The surface this antibody Fv covers on UPF0235 protein HKN93_11305, from an Acidimicrobiia bacterium, is made of two helices and nearby loops. It mixes glutamine side chains and exposed backbone, both suited to hydrogen bonding, with small hydrophobic patches.

Target: MFWVWVVPGSSRTEVAGLHGDALRVRLSSPPERGRANTQLVGVLAQLLGTRVELVGGTRSRRKRVCVSGMSAAAVWATLAQNVT

Starting binder: VH: EVQLQESGPSLVKPSQTLSLTCSVTGDSVSRNVWSWIRKFPGNKLEYMGYINSGGRTDYHPSLKSRISITRDTSKNQYYLQLNSVTTEDTATYYCASQSKRVWGAGTTVTVSS VL: DIVLTQSPATLSVTPGDSVSLSCRASQSLDGLIHWYQQKSHESPRLLIKYTNELASGIPSRFSGSGSGTDFTLSINSVETEDFGMYFCQQLKGTIVTFGGGTKLEIK

The predicted pose of the binder on its target:
């Protein structure tokens, strides 16, 4: 599991470094939570090649994410390579 | 920068197994997501499947009974195996880095007697 | 499965024309759509990611728009190097799918 800080309504969709202990993810979706949550899951699943679930913070910018079948170290190594 | 190069036979007979290699430079096949995509005559694209950093694979439902994607991290290569080919498998085959959205040059495979 | 329907199948234009290419999805994509260009004898090149984000190195005459199930790639003032195939790609499903493509050709 890991924390994500979501920045919705952005001009760019990207993994954008850290926000405290959370991975900062910019999303082009409008702030409407259902759409940003779906986009977040899709973006991370495509980068990781496995199921991603939102397990906390569905109405918050700070969200908790669970990734199937990968160690935390492997998840961080992959997502760090995709930071712009 | 990530570069990908497909290699393998250009001609395969029906009922045989098509085997292709993707050689990767500028990144490791042990990380990220690596895919195979093919383009049919008539310009239709089909996403065939992928292998991820942990070795997990997933395949297009129409192919999963006869497709296999594997890798060799010591050679920095990953592979496509497609069993029991027919003339309908004639296509240009691409390997691609999914996370970097970079494709190889492609290799054309004809399935013909 | 998410089906992407691209139209028109072929679009014949003169350099300098402005054009729009359509991609319609069988269900909402939540902006999880990319556009690729493929010229003859080349590999596909990413043009637009996530509906409307111009990829690095792509000229500003390319733009993307849309929401829900309806998406558009626009080319303002087509140049001779723009002729070729254009594909949309959805990333919402468990397996990625592509549209059938639009061929942009010289009139």
């Amino acid at each position: 599991m890991f924390w994500v800080w979501v920045v919705p309504g952005s001009s760019r969709t990207e993994v954008a470094g850290l926000h405290g202990d959370a991975l900062r993810v910019r999303l082009s979706s409008p702030p409407e939570r259902g759409r940003a949550n779906t986009q977040l899951v899709g973006v991370l699943a495509q980068l990781l090649g496995t199921r991603v679930e939102l397990v906390g913070g569905t109405r918050s910018r700070r969200k908790r994410v669970c990734v199937s079948g990968m160690s935390a170290a492997a998840v961080w190594a992959t997502l760090a390579q995709n930071v712009t | 920068e990530v570069q990908l190069q497909e290699s393998g036979p250009s001609l395969v007979k029906p009922s045989q197994t098509l085997s292709l290699t993707c050689s990767v430079t500028g990144d490791s096949v042990s990380r990220n997501v690596w895919s195979w995509i093919r383009k049919f005559p008539g310009n239709k694209l089909e996403y065939m499947g992928y292998i991820n950093s942990g070795g997990r694979t997933d395949y297009h439902p129409s192919l999963k009974s006869r497709i296999s994607i594997t890798r060799d991290t010591s050679k920095n290569q990953y592979y496509l195996q497609l069993n029991s080919v027919t003339t309908e498998d004639t296509a240009t085959y691409y390997c691609a880095s999914q996370s970097k959205r970079v494709w190889g040059a492609g290799t054309t495979v004809t399935v013909s007697s | 499965d998410i089906v992407l329907t691209q139209s028109p199948a072929t679009l014949s234009v003169t350099p300098g024309d402005s054009v729009s290419l359509s991609c319609r999805a069988s269900q909402s994509l939540d902006g999880l759509i990319h556009w690729y260009q493929q010229k003859s004898h080349e590999s596909p090149r990413l043009l637009i990611k996530y509906t409307n984000e111009l990829a690095s190195g792509i000229p500003s005459r390319f733009s993307g728009s849309g929401s829900g199930t309806d998406f558009t790639l626009s080319i303002n003032s087509v140049e001779t190097e723009d002729f070729g195939m254009y594909f949309c790609q959805q990333l919402k499903g468990t397996i990625v799918t592509f549209g059938g493509g639009t061929k942009l050709e010289i009139k």

Numbering is sequential along each chain and follows no antibody scheme. Every structure and binding outcome here is computed, not measured in a laboratory. Each step modifies the best design so far, called the parent.

Is a variant worth making with lysine in place of heavy-chain Ser53, glycine in place of light-chain Asp30 and Leu32, and threonine in place of light-chain Leu54?

Prediction: No, it probably binds far worse. In the parent, light-chain Asp30 rests against target Thr38, and Leu32 against target Gln39 and Gly42. Glycines remove both side chains and may loosen the loop, but the variant has no reliable bound structure to confirm this.

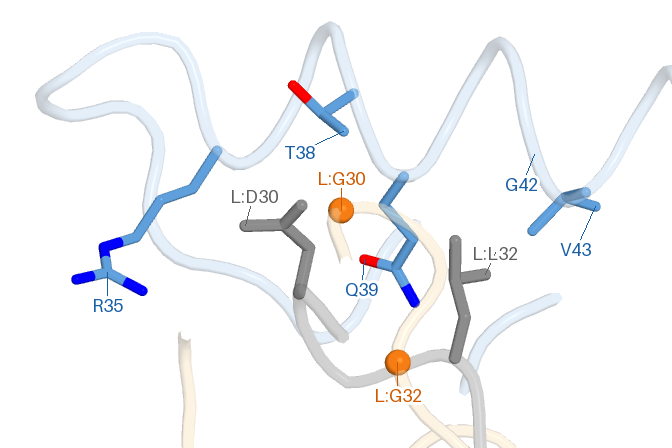
Glycine in place of light-chain Asp30 and Leu32 near target Thr38, Gln39 and Gly42, with old side chains gray, replacements orange and target residues blue. Each close-up shows one of several predicted models, with close polar atoms joined by dashes; the discussion ignores those that don't recur across predictions.

Which way would binding move with serine, lysine and proline in place of heavy-chain Asp27, Asn32 and Val33, plus arginine in place of light-chain Tyr50?

Prediction: Sharply downward. The variant cannot be placed with confidence. The parent's heavy-chain Asn32 hydrogen-bonds to target Gln81 and Asn82, heavy-chain Val33 meets target Leu48, and light-chain Tyr50 covers target Thr13 and Val43. Long, charged replacements may suit these uncharged patches poorly.

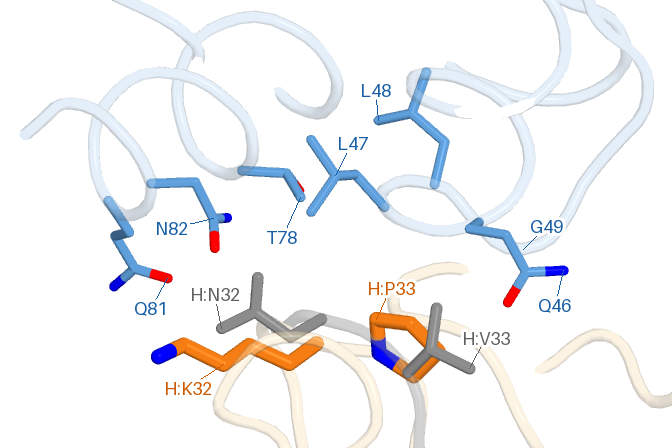
Lysine and proline in place of heavy-chain Asn32 and Val33, overlaid on the parent's pose near target Leu48, Gln81 and Asn82.

What about phenylalanine in place of light-chain Leu91?

Prediction: No real change is expected. The ring lies against target Gln46 as leucine does, and the extra bulk seems to buy nothing. The parent stays.

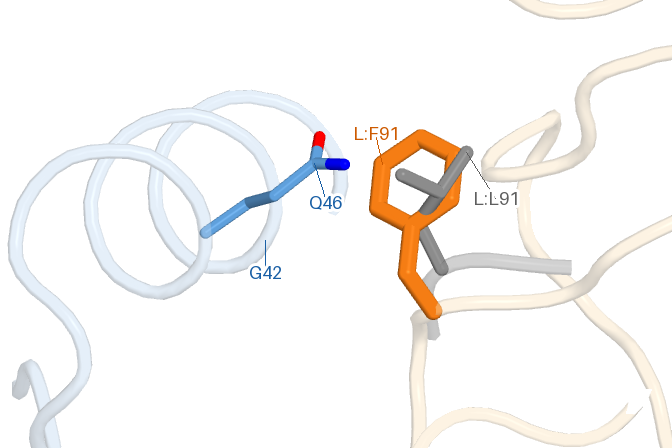
Phenylalanine in place of light-chain Leu91, beside target Gly42 and Gln46.

Does binding improve or worsen with alanine in place of heavy-chain Ser53, plus tyrosine, aspartate and arginine in place of light-chain Leu32, Tyr50 and Val96?

Prediction: It worsens greatly. Aspartate would put a charge where the light-chain Tyr50 ring covers hydrophobic target Val43. That could be costly, though four replacements and no dependable pose leave the cause open.

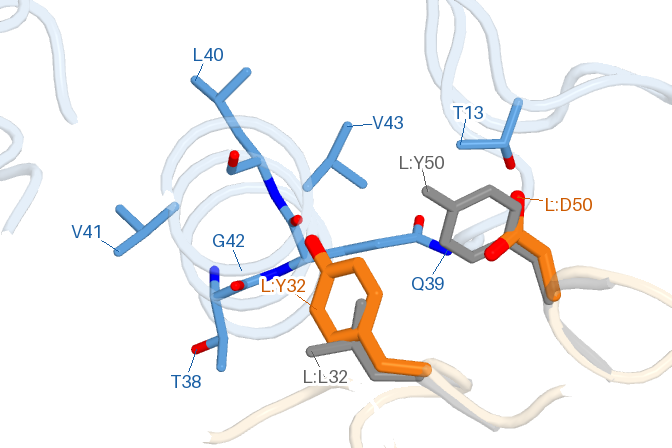
Tyrosine and aspartate in place of light-chain Leu32 and Tyr50, overlaid on the parent's pose near target Thr13, Gln39 and Val43.

For tighter binding, is alanine in place of light-chain Leu91 worth synthesizing?

Prediction: Yes, it likely binds better, and it becomes the parent. Alanine still reaches target Gln46, while heavy-chain Lys100 loses a hydrogen bond to the backbone of target Gln81. These contacts do not explain the gain. Perhaps a methyl group fits beside the glutamine more easily than either leucine or phenylalanine.

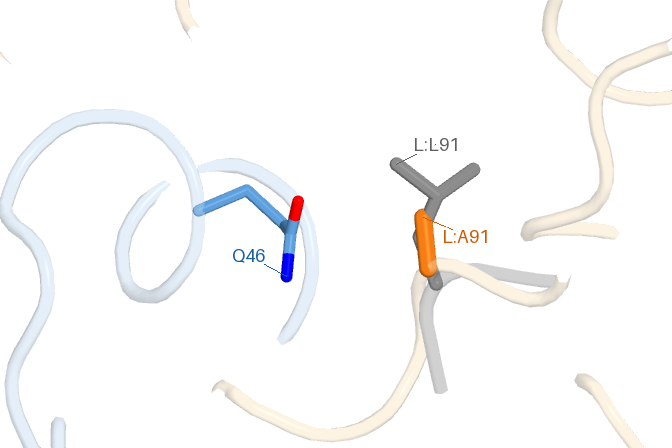
Alanine in place of light-chain Leu91, beside target Gln46.

If the parent acquires proline in place of heavy-chain Ser99, where does binding go?

Prediction: Probably nowhere, so serine stays. Both residues only graze target Leu47 and Asn82, and the loop appears to tolerate proline's stiffer backbone.

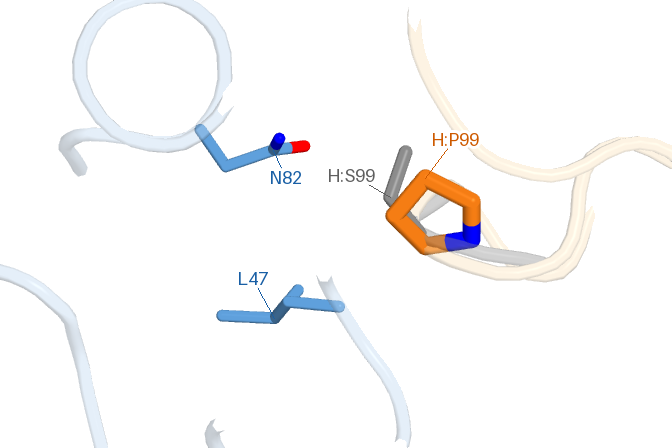
Proline in place of heavy-chain Ser99, near target Leu47 and Asn82.

Is it worth trying glutamate and glutamine in place of heavy-chain Ser53 and Ser99, with aspartate and leucine in place of light-chain Glu53 and Val96?

Prediction: Probably not; binding is expected to fall. The shorter light-chain Asp53 keeps a hydrogen bond to the backbone of target Thr13 but loses the one to its side chain. Heavy-chain Asn32 also loses its bond to target Asn82. These losses may outweigh gains such as heavy-chain Gln99 bonding to the backbone of target Leu47.

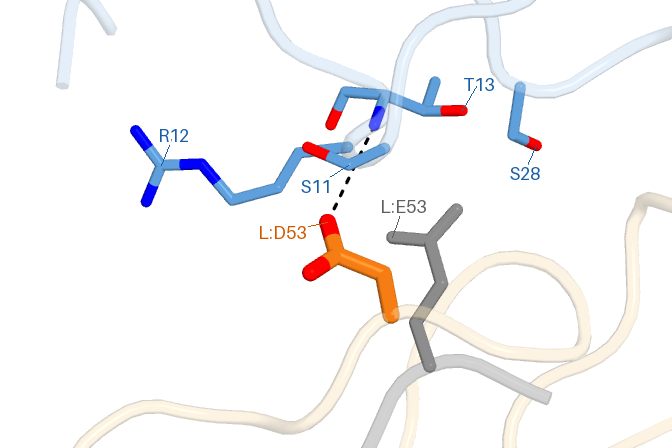
Aspartate in place of light-chain Glu53, near target Arg12 and Thr13.

Does serine in place of heavy-chain Gly54 help or hurt?

Prediction: Neither; it looks neutral and is not kept at this step. Glycine makes no steady contact, and serine merely brushes target Gly69 and Met70 at the interface's edge.

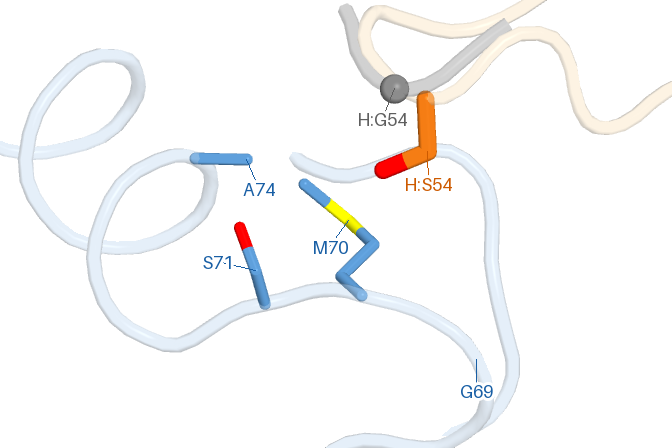
Serine in place of heavy-chain Gly54, near target Gly69 and Met70.

Is a variant worth making with alanine and serine in place of heavy-chain Ser53 and Gly54, and asparagine in place of light-chain Gly31 and Gly93?

Prediction: Yes, binding likely improves, and all four replacements carry forward. Where glycine had no steady contact, light-chain Asn31 hydrogen-bonds to target Ser28 and Ser29 and leans on target Gln39. An amide both donates and accepts hydrogen bonds, a good match for serine hydroxyls.

Light-chain Asn93 keeps the backbone bond that glycine made to target Gln46. Elsewhere, heavy-chain Ser99 gains a bond to target Asn82, and light-chain Glu53 gains one to target Ser28. Engaging the serine loop is a plausible reason for the gain, but no replacement can take sole credit.

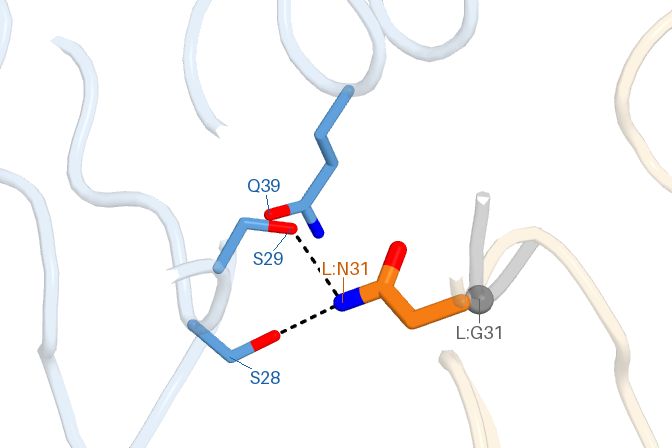
Asparagine in place of light-chain Gly31, beside target Ser28, Ser29 and Gln39.

Which way would binding move with threonine in place of light-chain Val96?

Prediction: It most likely stays flat, and valine remains. Valine only skims target Gln46, so threonine's lack of a steady contact seems to cost little.

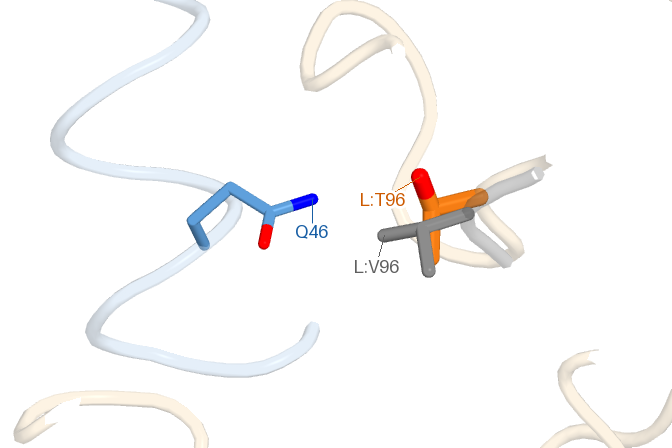
Threonine in place of light-chain Val96, near target Gln46.

How about threonine, phenylalanine, glutamate and arginine in place of heavy-chain Asn32, Tyr50, Ala53 and Gln98?

Prediction: Binding is expected to drop. Threonine gives up the hydrogen bond to target Asn82, and phenylalanine, lacking a hydroxyl, loses the one to the backbone of target Gly49. Glutamate adds bonds to target Thr78 and arginine to the backbone of target Gln46, but these may not repay the cost of pulling charges out of water.

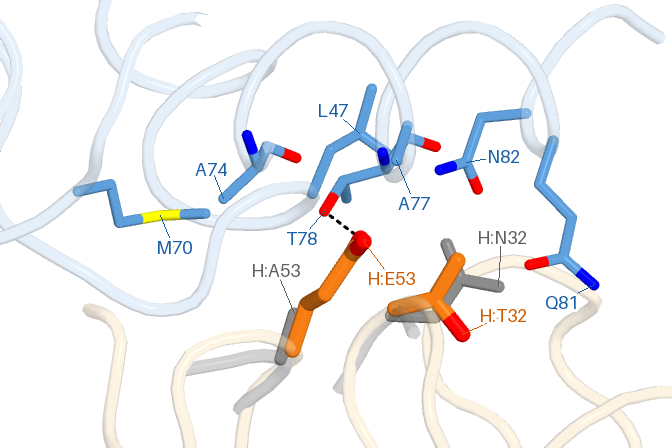
Threonine and glutamate in place of heavy-chain Asn32 and Ala53, near target Thr78, Gln81 and Asn82.

Does leucine in place of heavy-chain Gln98 improve or worsen binding?

Prediction: Neither, so the parent stands. In this parent the glutamine hardly reaches target Gln46, and leucine makes no lasting contact. Heavy-chain Ser99 loses its bond to target Asn82, perhaps offset by heavy-chain Arg56 bonding to the backbone of target Gly49.

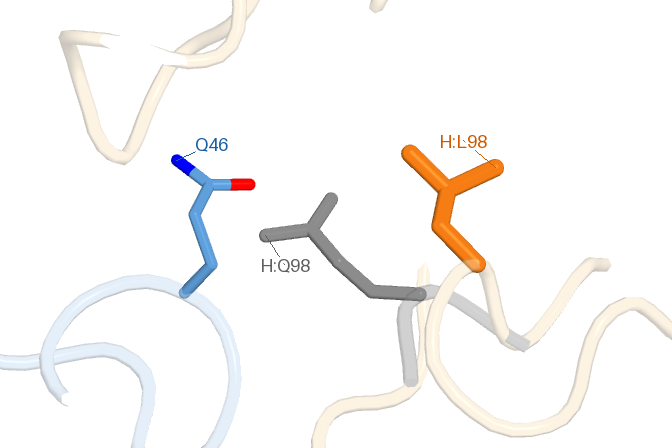
Leucine in place of heavy-chain Gln98, near target Gln46.

Would it pay to put arginine and threonine in place of heavy-chain Ser54 and Ser99, and tryptophan and phenylalanine in place of light-chain Leu32 and Tyr50?

Prediction: No, binding is probably far weaker. Tryptophan may crowd the spot where light-chain Leu32 meets target Gln39, and threonine may disturb the bond from heavy-chain Ser99 to target Asn82. Without a trustworthy pose, both are guesses.

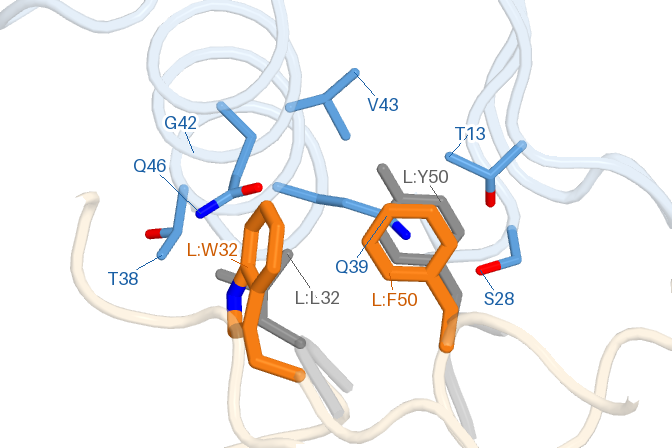
Tryptophan and phenylalanine in place of light-chain Leu32 and Tyr50, near target Thr13, Gln39 and Val43.

Suppose the parent takes glutamate in place of heavy-chain Ser54: where does binding go?

Prediction: Probably nowhere, and serine stays. Glutamate turns glancing contacts with target Met70 and Ala74 into closer packing and hydrogen-bonds to target Ser71. At this edge, water may serve it just as well.

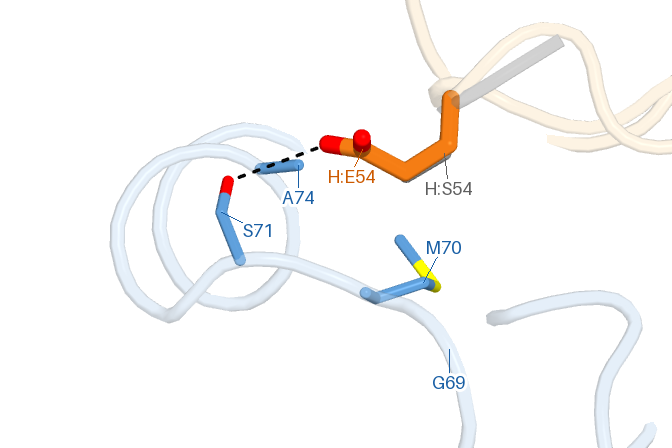
Glutamate in place of heavy-chain Ser54, beside target Met70, Ser71 and Ala74.

Is it worth trying leucine and proline in place of heavy-chain Gln98 and Ser99, with threonine in place of light-chain Asn52 and Val96?

Prediction: Not for binding; no change is expected, and none is kept. Proline trades serine's bond to target Asn82 for packing against target Leu47, possibly an even exchange. The other three replacements make no steady target contact.

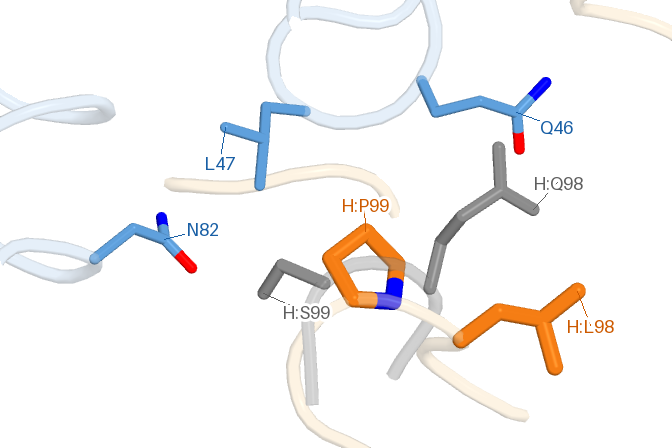
Leucine and proline in place of heavy-chain Gln98 and Ser99, near target Gln46, Leu47 and Asn82.

Does it help or hurt to put threonine, alanine and asparagine in place of heavy-chain Asn52, Ser54 and Ser99, and tryptophan in place of light-chain Tyr50?

Prediction: It hurts binding badly. Heavy-chain Thr52 lacks asparagine's hydrogen bonds to the backbone of target Leu48 and Gly49, and light-chain Asn31 loses its bond to target Ser28. Tryptophan still covers target Thr13 and Val43, so the lost polar contacts are a plausible cause, though the larger ring may contribute.

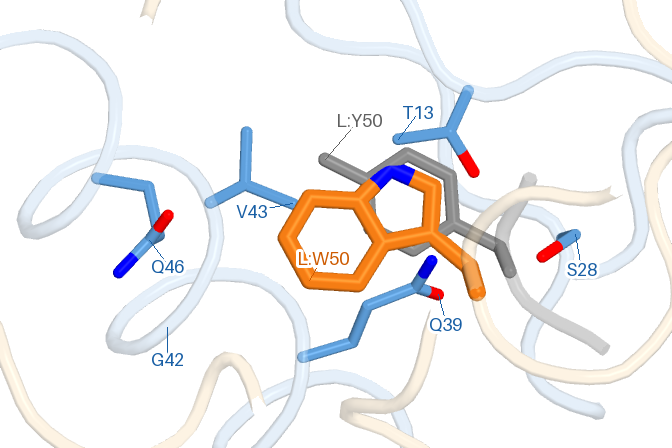
Tryptophan in place of light-chain Tyr50, beside target Thr13 and Val43.

Is a variant worth synthesizing with tyrosine in place of heavy-chain Asn32, phenylalanine in place of light-chain Asp30 and Leu32, and serine in place of light-chain Tyr50?

Prediction: No, it likely binds much worse. The new rings all find packing, but light-chain Asp30's salt bridge to target Arg35 disappears, as does heavy-chain Asn32's bond to target Asn82. The small serine no longer covers target Val43. Added bulk apparently cannot stand in for these matched interactions.

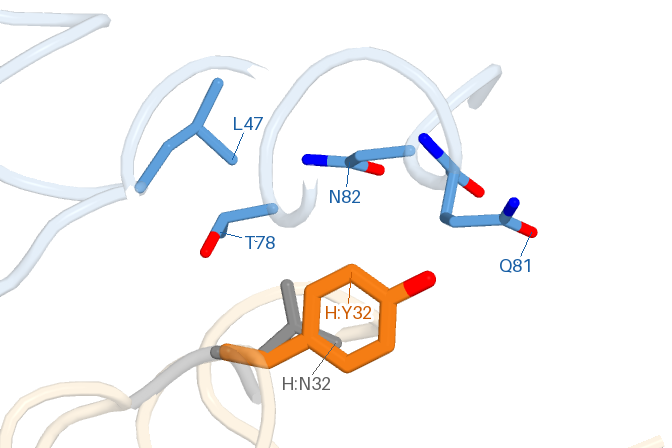
Tyrosine in place of heavy-chain Asn32, beside target Thr78, Gln81 and Asn82.

Which way would binding move with tryptophan, tyrosine and histidine in place of heavy-chain Tyr50, Asn52 and Ser99, plus glutamate in place of light-chain Asp30?

Prediction: Steeply downward. The parent's heavy-chain Tyr50 and Asn52 hydrogen-bond to the target backbone around Gly49, and larger rings may not fit so close to it. No convincing bound structure emerges to test that idea.

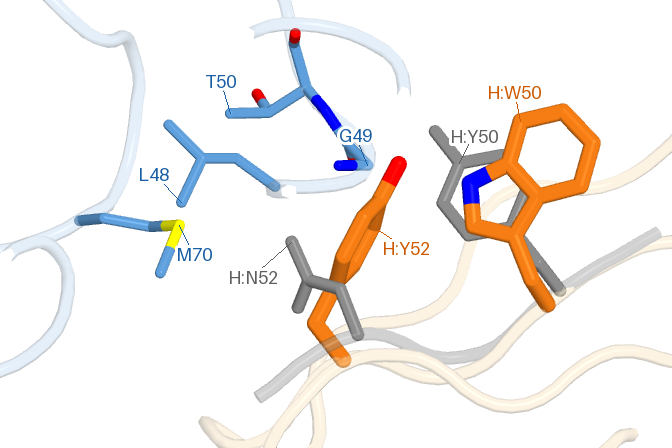
Tryptophan and tyrosine in place of heavy-chain Tyr50 and Asn52, overlaid on the parent's pose near target Leu48 and Gly49.

The best design overall is: VH: EVQLQESGPSLVKPSQTLSLTCSVTGDSVSRNVWSWIRKFPGNKLEYMGYINASGRTDYHPSLKSRISITRDTSKNQYYLQLNSVTTEDTATYYCASQSKRVWGAGTTVTVSS VL: DIVLTQSPATLSVTPGDSVSLSCRASQSLDNLIHWYQQKSHESPRLLIKYTNELASGIPSRFSGSGSGTDFTLSINSVETEDFGMYFCQQAKNTIVTFGGGTKLEIK

It carries alanine in place of light-chain Leu91, asparagine in place of light-chain Gly31 and Gly93, and alanine and serine in place of heavy-chain Ser53 and Gly54. It is predicted to bind far better than the start, with moderate confidence in the modelled interface.

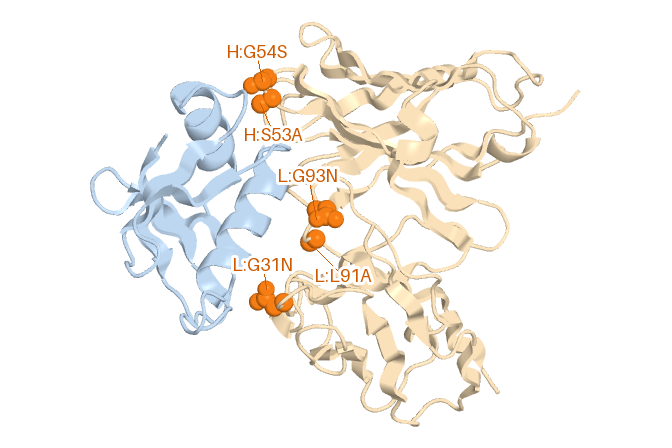
The final complex, with the target pale blue, the binder pale orange and side chains that differ from the start as orange spheres.

On the heavy chain, the predictions favor well-placed hydrogen-bonding groups: Tyr50 and Asn52 for the target backbone at Leu48 and Gly49, and Asn32 for target Asn82. Beside them, hydrophobic heavy-chain Val33 meets target Leu48.

On the light chain, they favor Tyr50's ring over target Thr13 and Val43, a medium-sized Leu32 against target Gln39, acidic Asp30 by target Arg35, and Glu53's reach toward target Thr13. Support for these residues on both chains comes from combined replacements, as does the case for light-chain Asn31 by target Ser28 and Ser29. The one predicted gain traced to a single replacement is the small alanine at light-chain position 91, beside target Gln46.

The predictions argue against trading these hydrogen bonds for bulk, and against disturbing light-chain Leu32 or Tyr50, since every variant that changes either fares far worse. Single replacements at heavy-chain positions 54, 98 and 99 and light-chain position 96 look tolerated but bring no expected gain, even when they add contacts.